Substitutions in a nanobody against bacterial thioredoxin

The target was bacterial thioredoxin, a small protein that reduces disulfide bonds.

Target sequence: MAVIELTKQNFQSEVAESKEKVLIDFWASWCGPCRMVSPIVDEIAEESPAGVKVCKVNVDEQPELAQQFQVMSIPTLLVMKDGKPVASSVGARPKQFIVKMIEEA

Starting nanobody: ELQLVESGGGLVQAGGSLTVSCAASGDTSRIGQMGWSRQAPGKERELVAEIDTGGSAGYADTVKGRFTISRDNAKNTLYLQMNSLKPEDTAMYYCAALQDRGVSNEIHWGQGTQVTVSG

The two are predicted to dock like this:
């Protein structure tokens, strides 16, 4: 339902230990394409298709998390399942693409 | 292969001023937004200031009125003028740039320059 802001402190509990699939949006406030994707990610969180948990990582504040997953371009969407990355996409994408990626992961 | 190298950090007394710089080299094409972040010991990194290609700047509340960001697009160099420095401004200062790739931006960071404010 609510989007979770990830930090180094809560990553283990919110993502690594999650029993749900987790969608992670790696973003920055000053990134134009990120601002296009962010409302779509918010819509997905509100609708919660397939019971996905929706999280965001602000890469300005959490560069170590971005580096851990080798995120070099933003926005990057990452799907985690059972503590492991199972799908990803780079760049602004339409909502139906993102929902399908979550469902098929 | 965009590289960012900060310089100008050092030790300064409270109330003093310091300018840090960031030089971009390598593939400097399509650089858009640039900015400064900082990380104090035991704290999370925070965005301090950002500036677009046209010179429009934004600042964190903690530095407004004391810090000025500027850029020289011809030299691909970013500056942060820091005035009225406080011990709380002690941090590693990191330069960042976003390269426009259409549907995404590539984010690049420098290695940082240390600013230490004594007193």
């Amino acid at each position: 339902m609510a989007v979770i802001e990830l930090t180094k402190q809560n990553f283990q509990s919110e993502v690594a230990e999650s029993k749900e699939k987790v969608l992670i949006d790696f973003w920055a406030s000053w990134c134009g394409p990120c601002r296009m994707v962010s409302p779509i990610v918010d819509e997905i969180a509100e609708e919660s298709p397939a019971g996905v948990k929706v999280c965001k990582v602000n890469v300005d504040e959490q560069p170590e998390l971005a580096q851990q997953f080798q995120v070099m371009s933003i926005p990057t969407l990452l799907v985690m399942k059972d503590g492991k990355p199972v799908a990803s996409s780079v760049g602004a994408r339409p909502k139906q693409f993102i929902v399908k990626m979550i469902e098929e992961a | 292969e965009l590289q960012l190298v900060e310089s100008g950090g050092g030790l300064v007394q409270a109330g003093g001023s310091l300018t840090v710089s960031c030089a971009a080299s390598g593939d400097t094409s399509r650089i858009g937004q640039m900015g400064w972040s900082r990380q104090a010991p035991g704290k999370e990194r925070e965005l301090v200031a950002e500036i677009d290609t046209g010179g429009s700047a934004g600042y964190a509340d903690t530095v407004k009125g004391r810090f000025t960001i500027s850029r020289d697009n011809a030299k691909n160099t970013l500056y942060l003028q820091m005035n009225s420095l406080k011990p709380e401004d002690t941090a590693m200062y990191y330069c960042a740039a976003l390269q426009d790739r259409g549907v995404s931006n590539e984010i690049h960071w420098g290695q940082g320059t240390q600013v230490t404010v004594s007193g």

The site consisted mostly of loops, including target S29 to P33, V59 to P63, M72 to P75 and V90 to A92. Numbering ran sequentially along each chain, without an antibody scheme. All structures and binding outcomes were computed, and none was measured. Each round altered the template, meaning the best design so far, initially the starting nanobody.

1. S104H was predicted to make the binder stick far less tightly than the template. The CDR3 serine had only brushed target P33, S73 to P75, V90 and G91. With histidine, no reliable binding arrangement emerged, leaving the cause unclear.

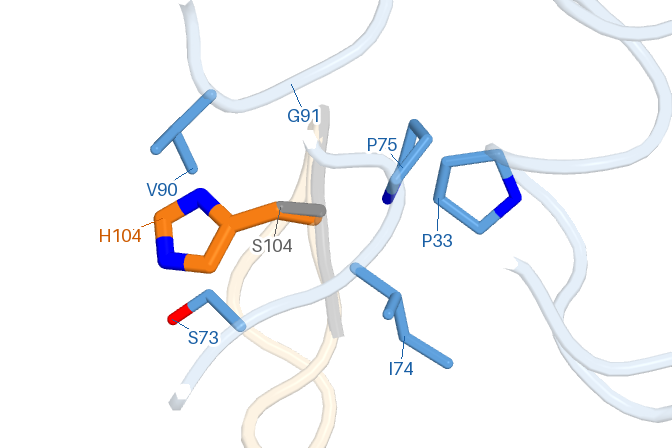
S104H near target P33, S73 and V90, with the old side chain gray, the new one orange and target residues blue. Dashes in these pictures mark polar contacts in a single prediction; the text follows the consensus of the predictions, so the two can differ.

2. For L98D+N105H, predicted affinity was far lower than the template's. In CDR3, L98 had rested against target W30 and C31, while N105 lay against C31 and P33 and shared a backbone hydrogen bond with I74. The variant could not be placed reliably. Burying a charge in place of leucine may have been costly, but neither substitution was isolated.

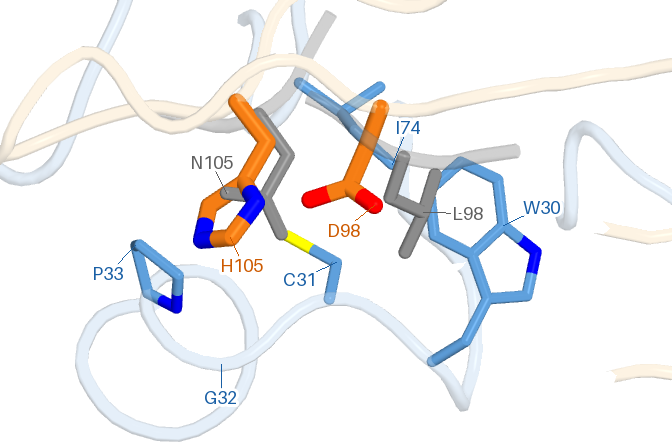
L98D+N105H beside target W30, C31, P33 and I74.

3. Set against the template, E50M+L98V showed far inferior modelled binding. Both E50, in CDR2, and L98 had leaned on target W30, and their replacements' contacts were uncertain. The shorter valine may have left a gap, although methionine could also have contributed.

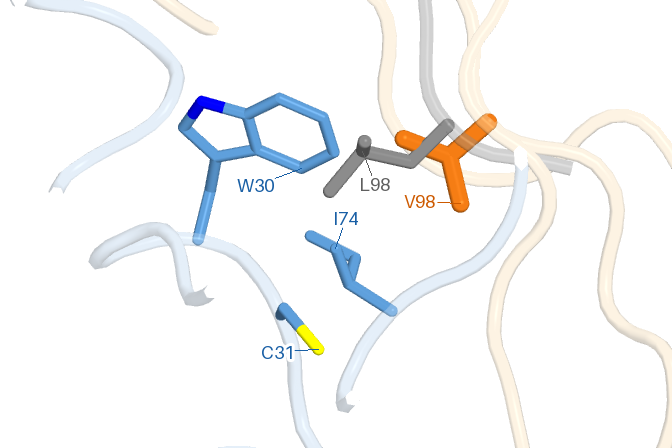
L98V beside target W30, C31 and I74.

4. The sequence containing S104G was predicted to bind more loosely than the template. Serine's light contacts gave way to an uncertain complex. Glycine lacks a side chain and frees the backbone, which may have made CDR3 harder to hold in shape.

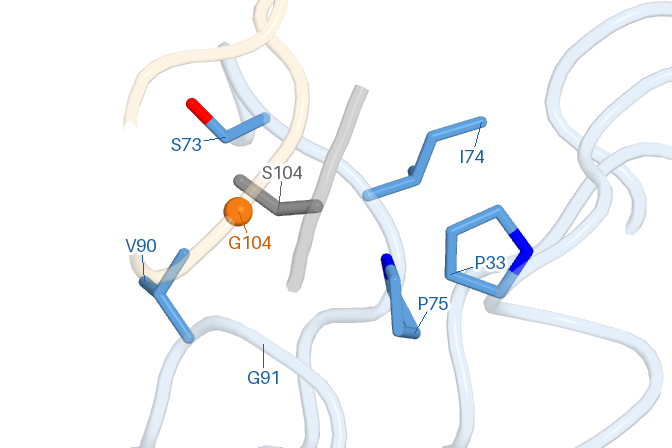
S104G near target P33, S73 and V90.

5. L98I+V103I weakened the binder's computed grip relative to the template. L98 had met target W30 and C31, while V103, also in CDR3, touched G91 and formed a backbone hydrogen bond with A92. No dependable complex resulted. Both positions stayed hydrophobic, suggesting a problem of shape at one or both.

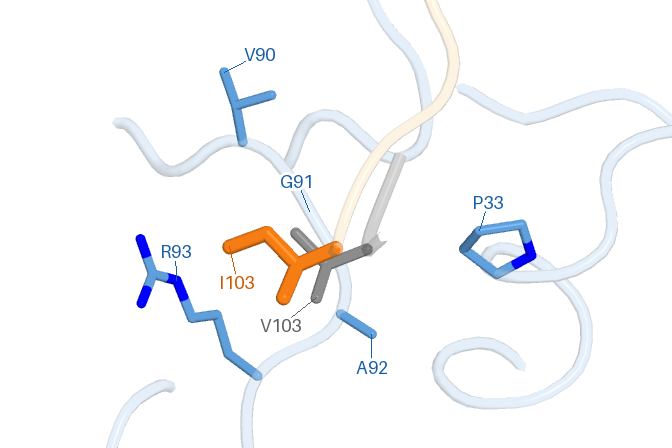
V103I near target G91, A92 and R93.

6. For G54S+E106R, expected affinity was lower than the template's. G54 in CDR2 had made no lasting contact, and E106 in CDR3 only grazed target M72 and S73. The variant's placement was uncertain, and these sparse contacts did not explain the loss.

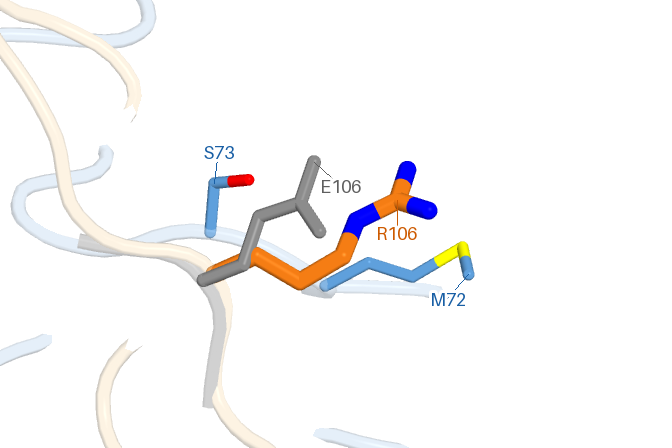
E106R beside target M72 and S73.

7. Compared with the template, L98W was far inferior in predicted binding. Leucine's fit against target W30 and C31 was replaced by an unresolved interface. The much larger indole ring probably could not fit in the same space.

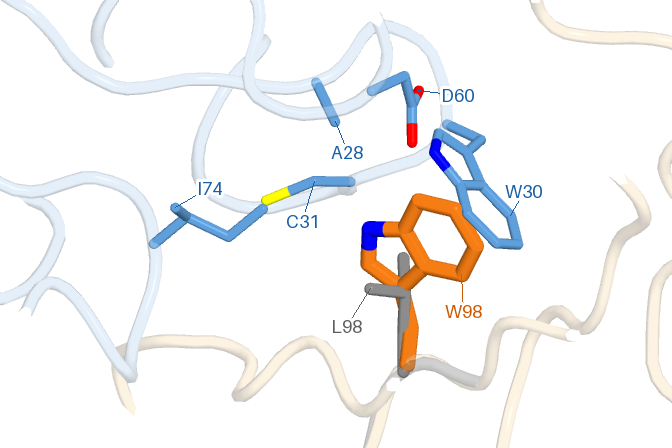
L98W laid onto the earlier design's pose, near target W30, C31 and I74.

8. The sequence containing Q33D was predicted to bind more tightly and became the template. This CDR1 position sat against target W30 both before and after. The shorter, negatively charged aspartate may have suited the edge of the ring better, but the unchanged contact did not establish why.

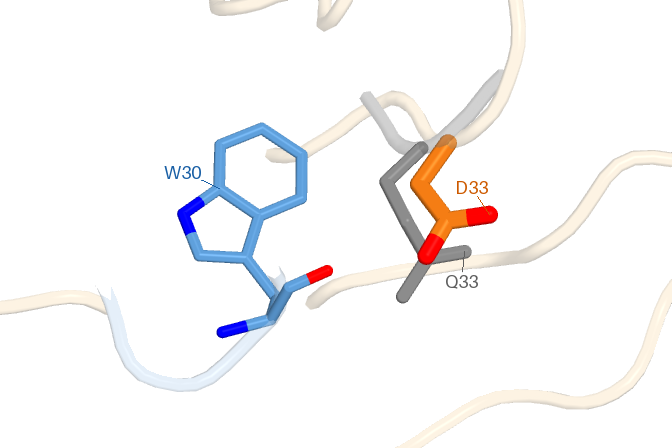
Q33D beside target W30.

9. G35S made the modelled binder hold far less tightly than the new template. The CDR1 glycine had just reached target W30, and the serine variant had no trustworthy placement. Even a small side chain may have crowded the space occupied by that tryptophan.

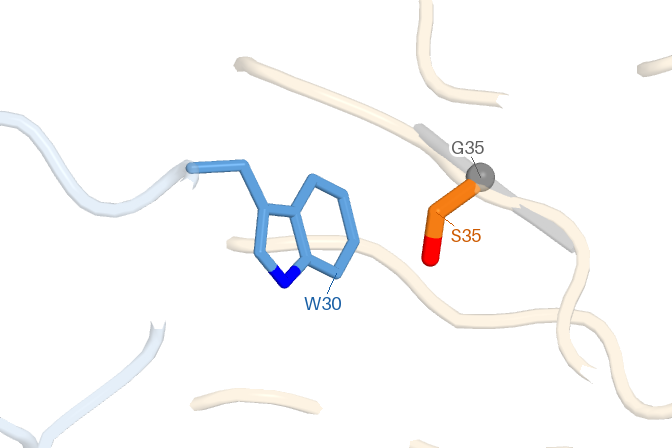
G35S laid onto the earlier design's pose, beside target W30.

10. For S104Y+N105D, predicted affinity was higher, and both substitutions joined Q33D in the template. Where serine had only skimmed the surface, Y104 lay against target S73 and V90. D105 kept asparagine's contacts with C31 and P33 and its backbone hydrogen bond to I74. The broad tyrosine ring plausibly improved packing, but the gain could not be assigned to either change alone.

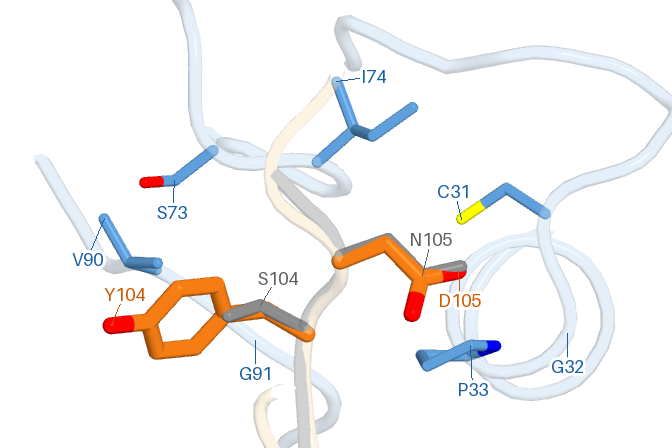
S104Y+N105D among target C31, P33, S73, I74 and V90.

11. Set against this template, M34L+L98F had far inferior computed binding. M34 in CDR1 had touched target W30 only lightly, whereas L98 fitted against W30 and C31. The new contacts could not be established. Crowding by phenylalanine would agree with round 7, though M34L might also have disturbed the nanobody's core.

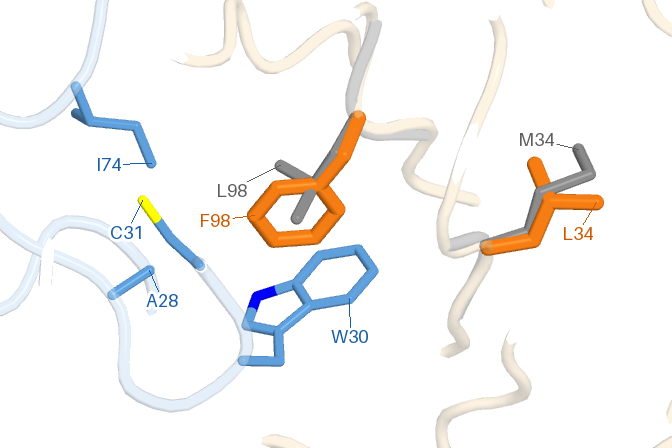
M34L+L98F laid onto the earlier design's pose, near target W30 and C31.

12. The sequence containing L98I+Y104L was expected to bind far more loosely than the template. It altered the branching beside target W30 and C31 and removed the ring lying on S73 and V90. No convincing complex was obtained, and either substitution could have been responsible.

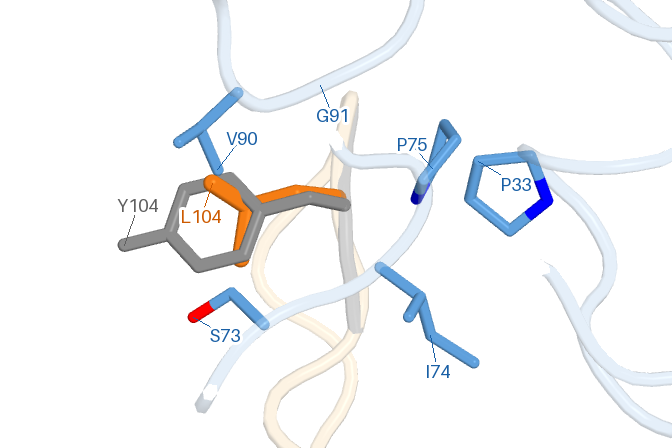
Y104L near target S73, P75 and V90.

13. Put simply, I107T left the binder far weaker than the template in prediction. I107 in CDR3 had nestled against target M72 and I74, with a backbone hydrogen bond to M72. The variant's contacts were unresolved, but smaller, polar threonine probably covered this hydrophobic patch poorly.

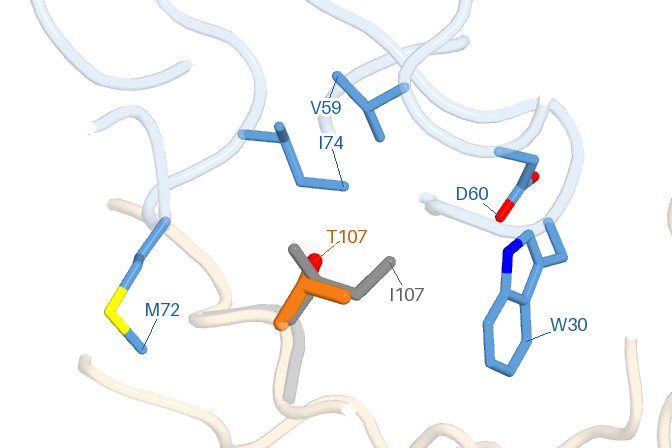
I107T laid onto the earlier design's pose, near target W30, M72 and I74.

14. For D33T+D105Y, modelled affinity was far lower than the template's. D33 had contacted target W30, while D105 met C31 and P33 and bonded to the I74 backbone. The variant found no dependable orientation. Loss of the acidic groups and added bulk were both possible causes.

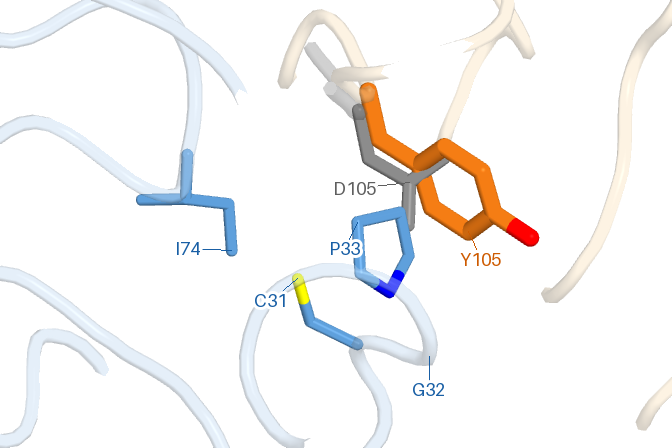
D105Y beside target C31, G32, P33 and I74.

15. Compared with the template, D105F showed far inferior predicted binding. Aspartate's contacts with target C31, P33 and I74 had no reliable counterpart in the variant. Together with the paired histidine and tyrosine substitutions, this single change suggested that a ring was too bulky here.

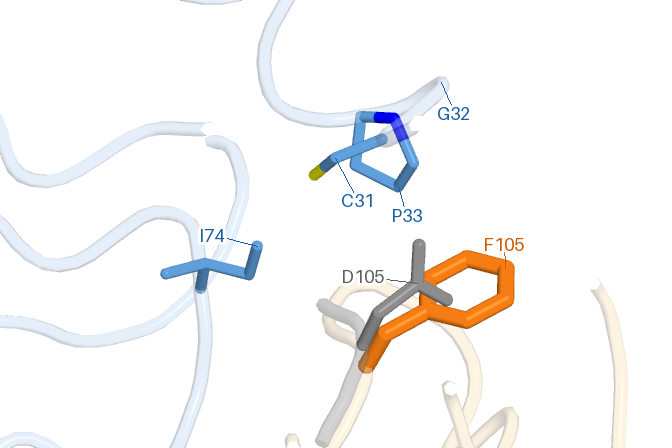
D105F beside target C31, G32, P33 and I74.

16. The sequence containing Y104R was computed to bind far more loosely than the template. Arginine still lay against target S73 and V90 and added a hydrogen bond to S73, but binder I107 lost its packing against target I74. The new bond apparently did not make up for losing the ring and that hydrophobic contact.

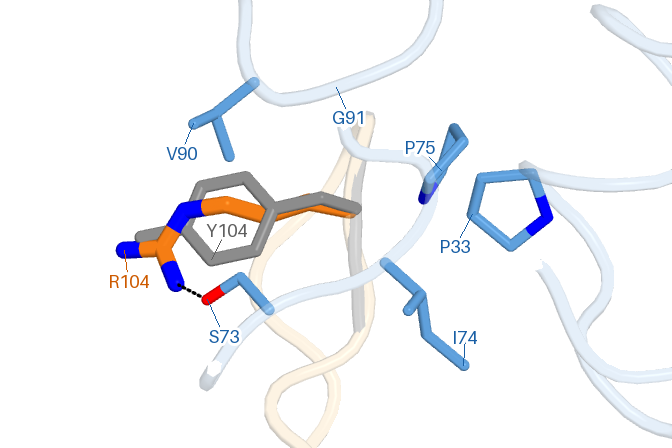
Y104R near target S73, I74 and V90.

17. D33L was predicted to make the binder stick far less tightly than the template. Aspartate had bordered target W30, whereas the leucine variant could not be positioned with confidence. Despite its aromatic neighbor, this position seemed to prefer a short acidic side chain to a hydrophobic one.

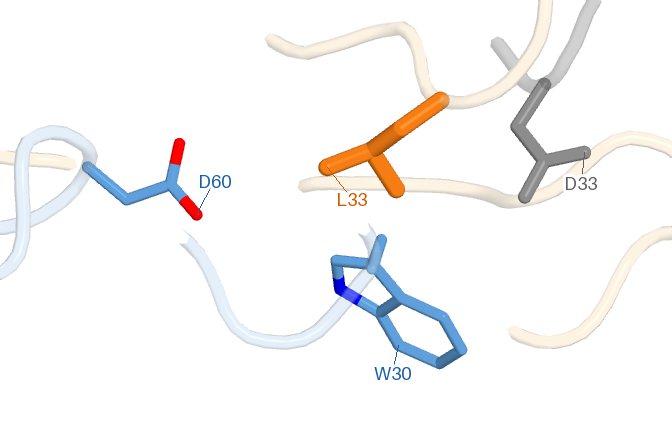
D33L near target W30 and D60.

18. For V103T, predicted affinity was higher than the template's, and the substitution was kept. Threonine preserved valine's backbone hydrogen bond with target A92. Its similar shape and added hydroxyl may have suited a partly exposed position, although the contacts did not explain the gain.

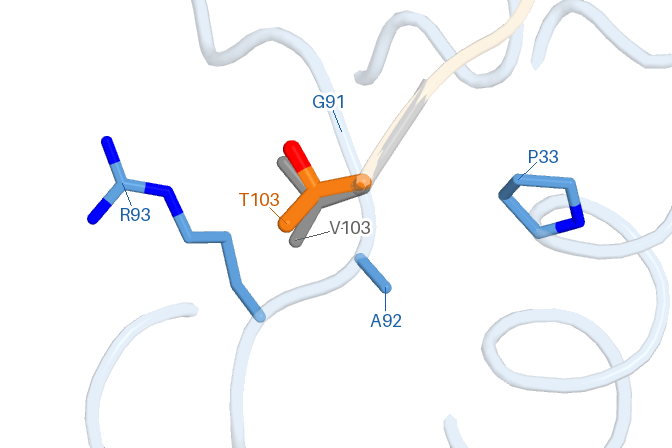
V103T near target G91, A92 and R93.

The best design overall carried Q33D+V103T+S104Y+N105D. It was predicted to bind far better than the starting nanobody, and its interface was modelled with confidence.

Final sequence: ELQLVESGGGLVQAGGSLTVSCAASGDTSRIGDMGWSRQAPGKERELVAEIDTGGSAGYADTVKGRFTISRDNAKNTLYLQMNSLKPEDTAMYYCAALQDRGTYDEIHWGQGTQVTVSG

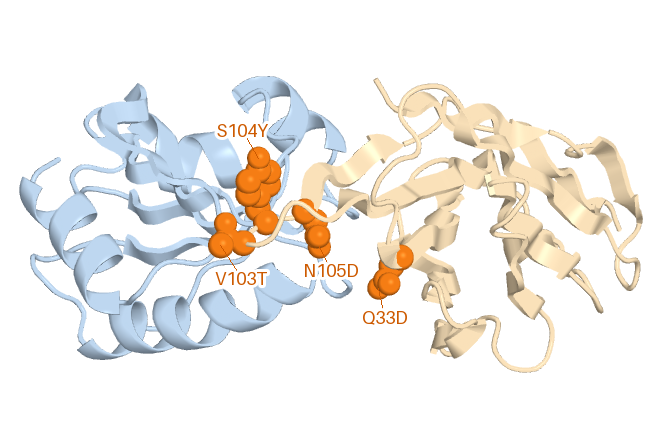
The final complex, with the target pale blue, the binder pale orange and the side chains of Q33D+V103T+S104Y+N105D as orange spheres.

Overall, the predictions favored a binder that surrounded target W30, using D33, L47, E50, A96, L98 and I107. CDR3 was also held by backbone hydrogen bonds from T103, D105 and I107 to target A92, I74 and M72, respectively, with binder H108 against M72. In the framework, E44 hydrogen bonded to target Q62, R45 met D60 and P63, and W109 met V59, though these positions were never varied.

The favored binder side chains were a short acid at 33, glycine at 35, leucine at 98, a small polar branched residue at 103 and hydrophobic isoleucine at 107, with tyrosine at 104 and aspartate at 105 supported as a pair. The predictions argued against leucine at 33, added bulk at 35, histidine, glycine or arginine at 104, rings at 105 and threonine at 107. They also favored leaving L98 alone, since every variant that changed it fared worse, although only tryptophan was tested by itself.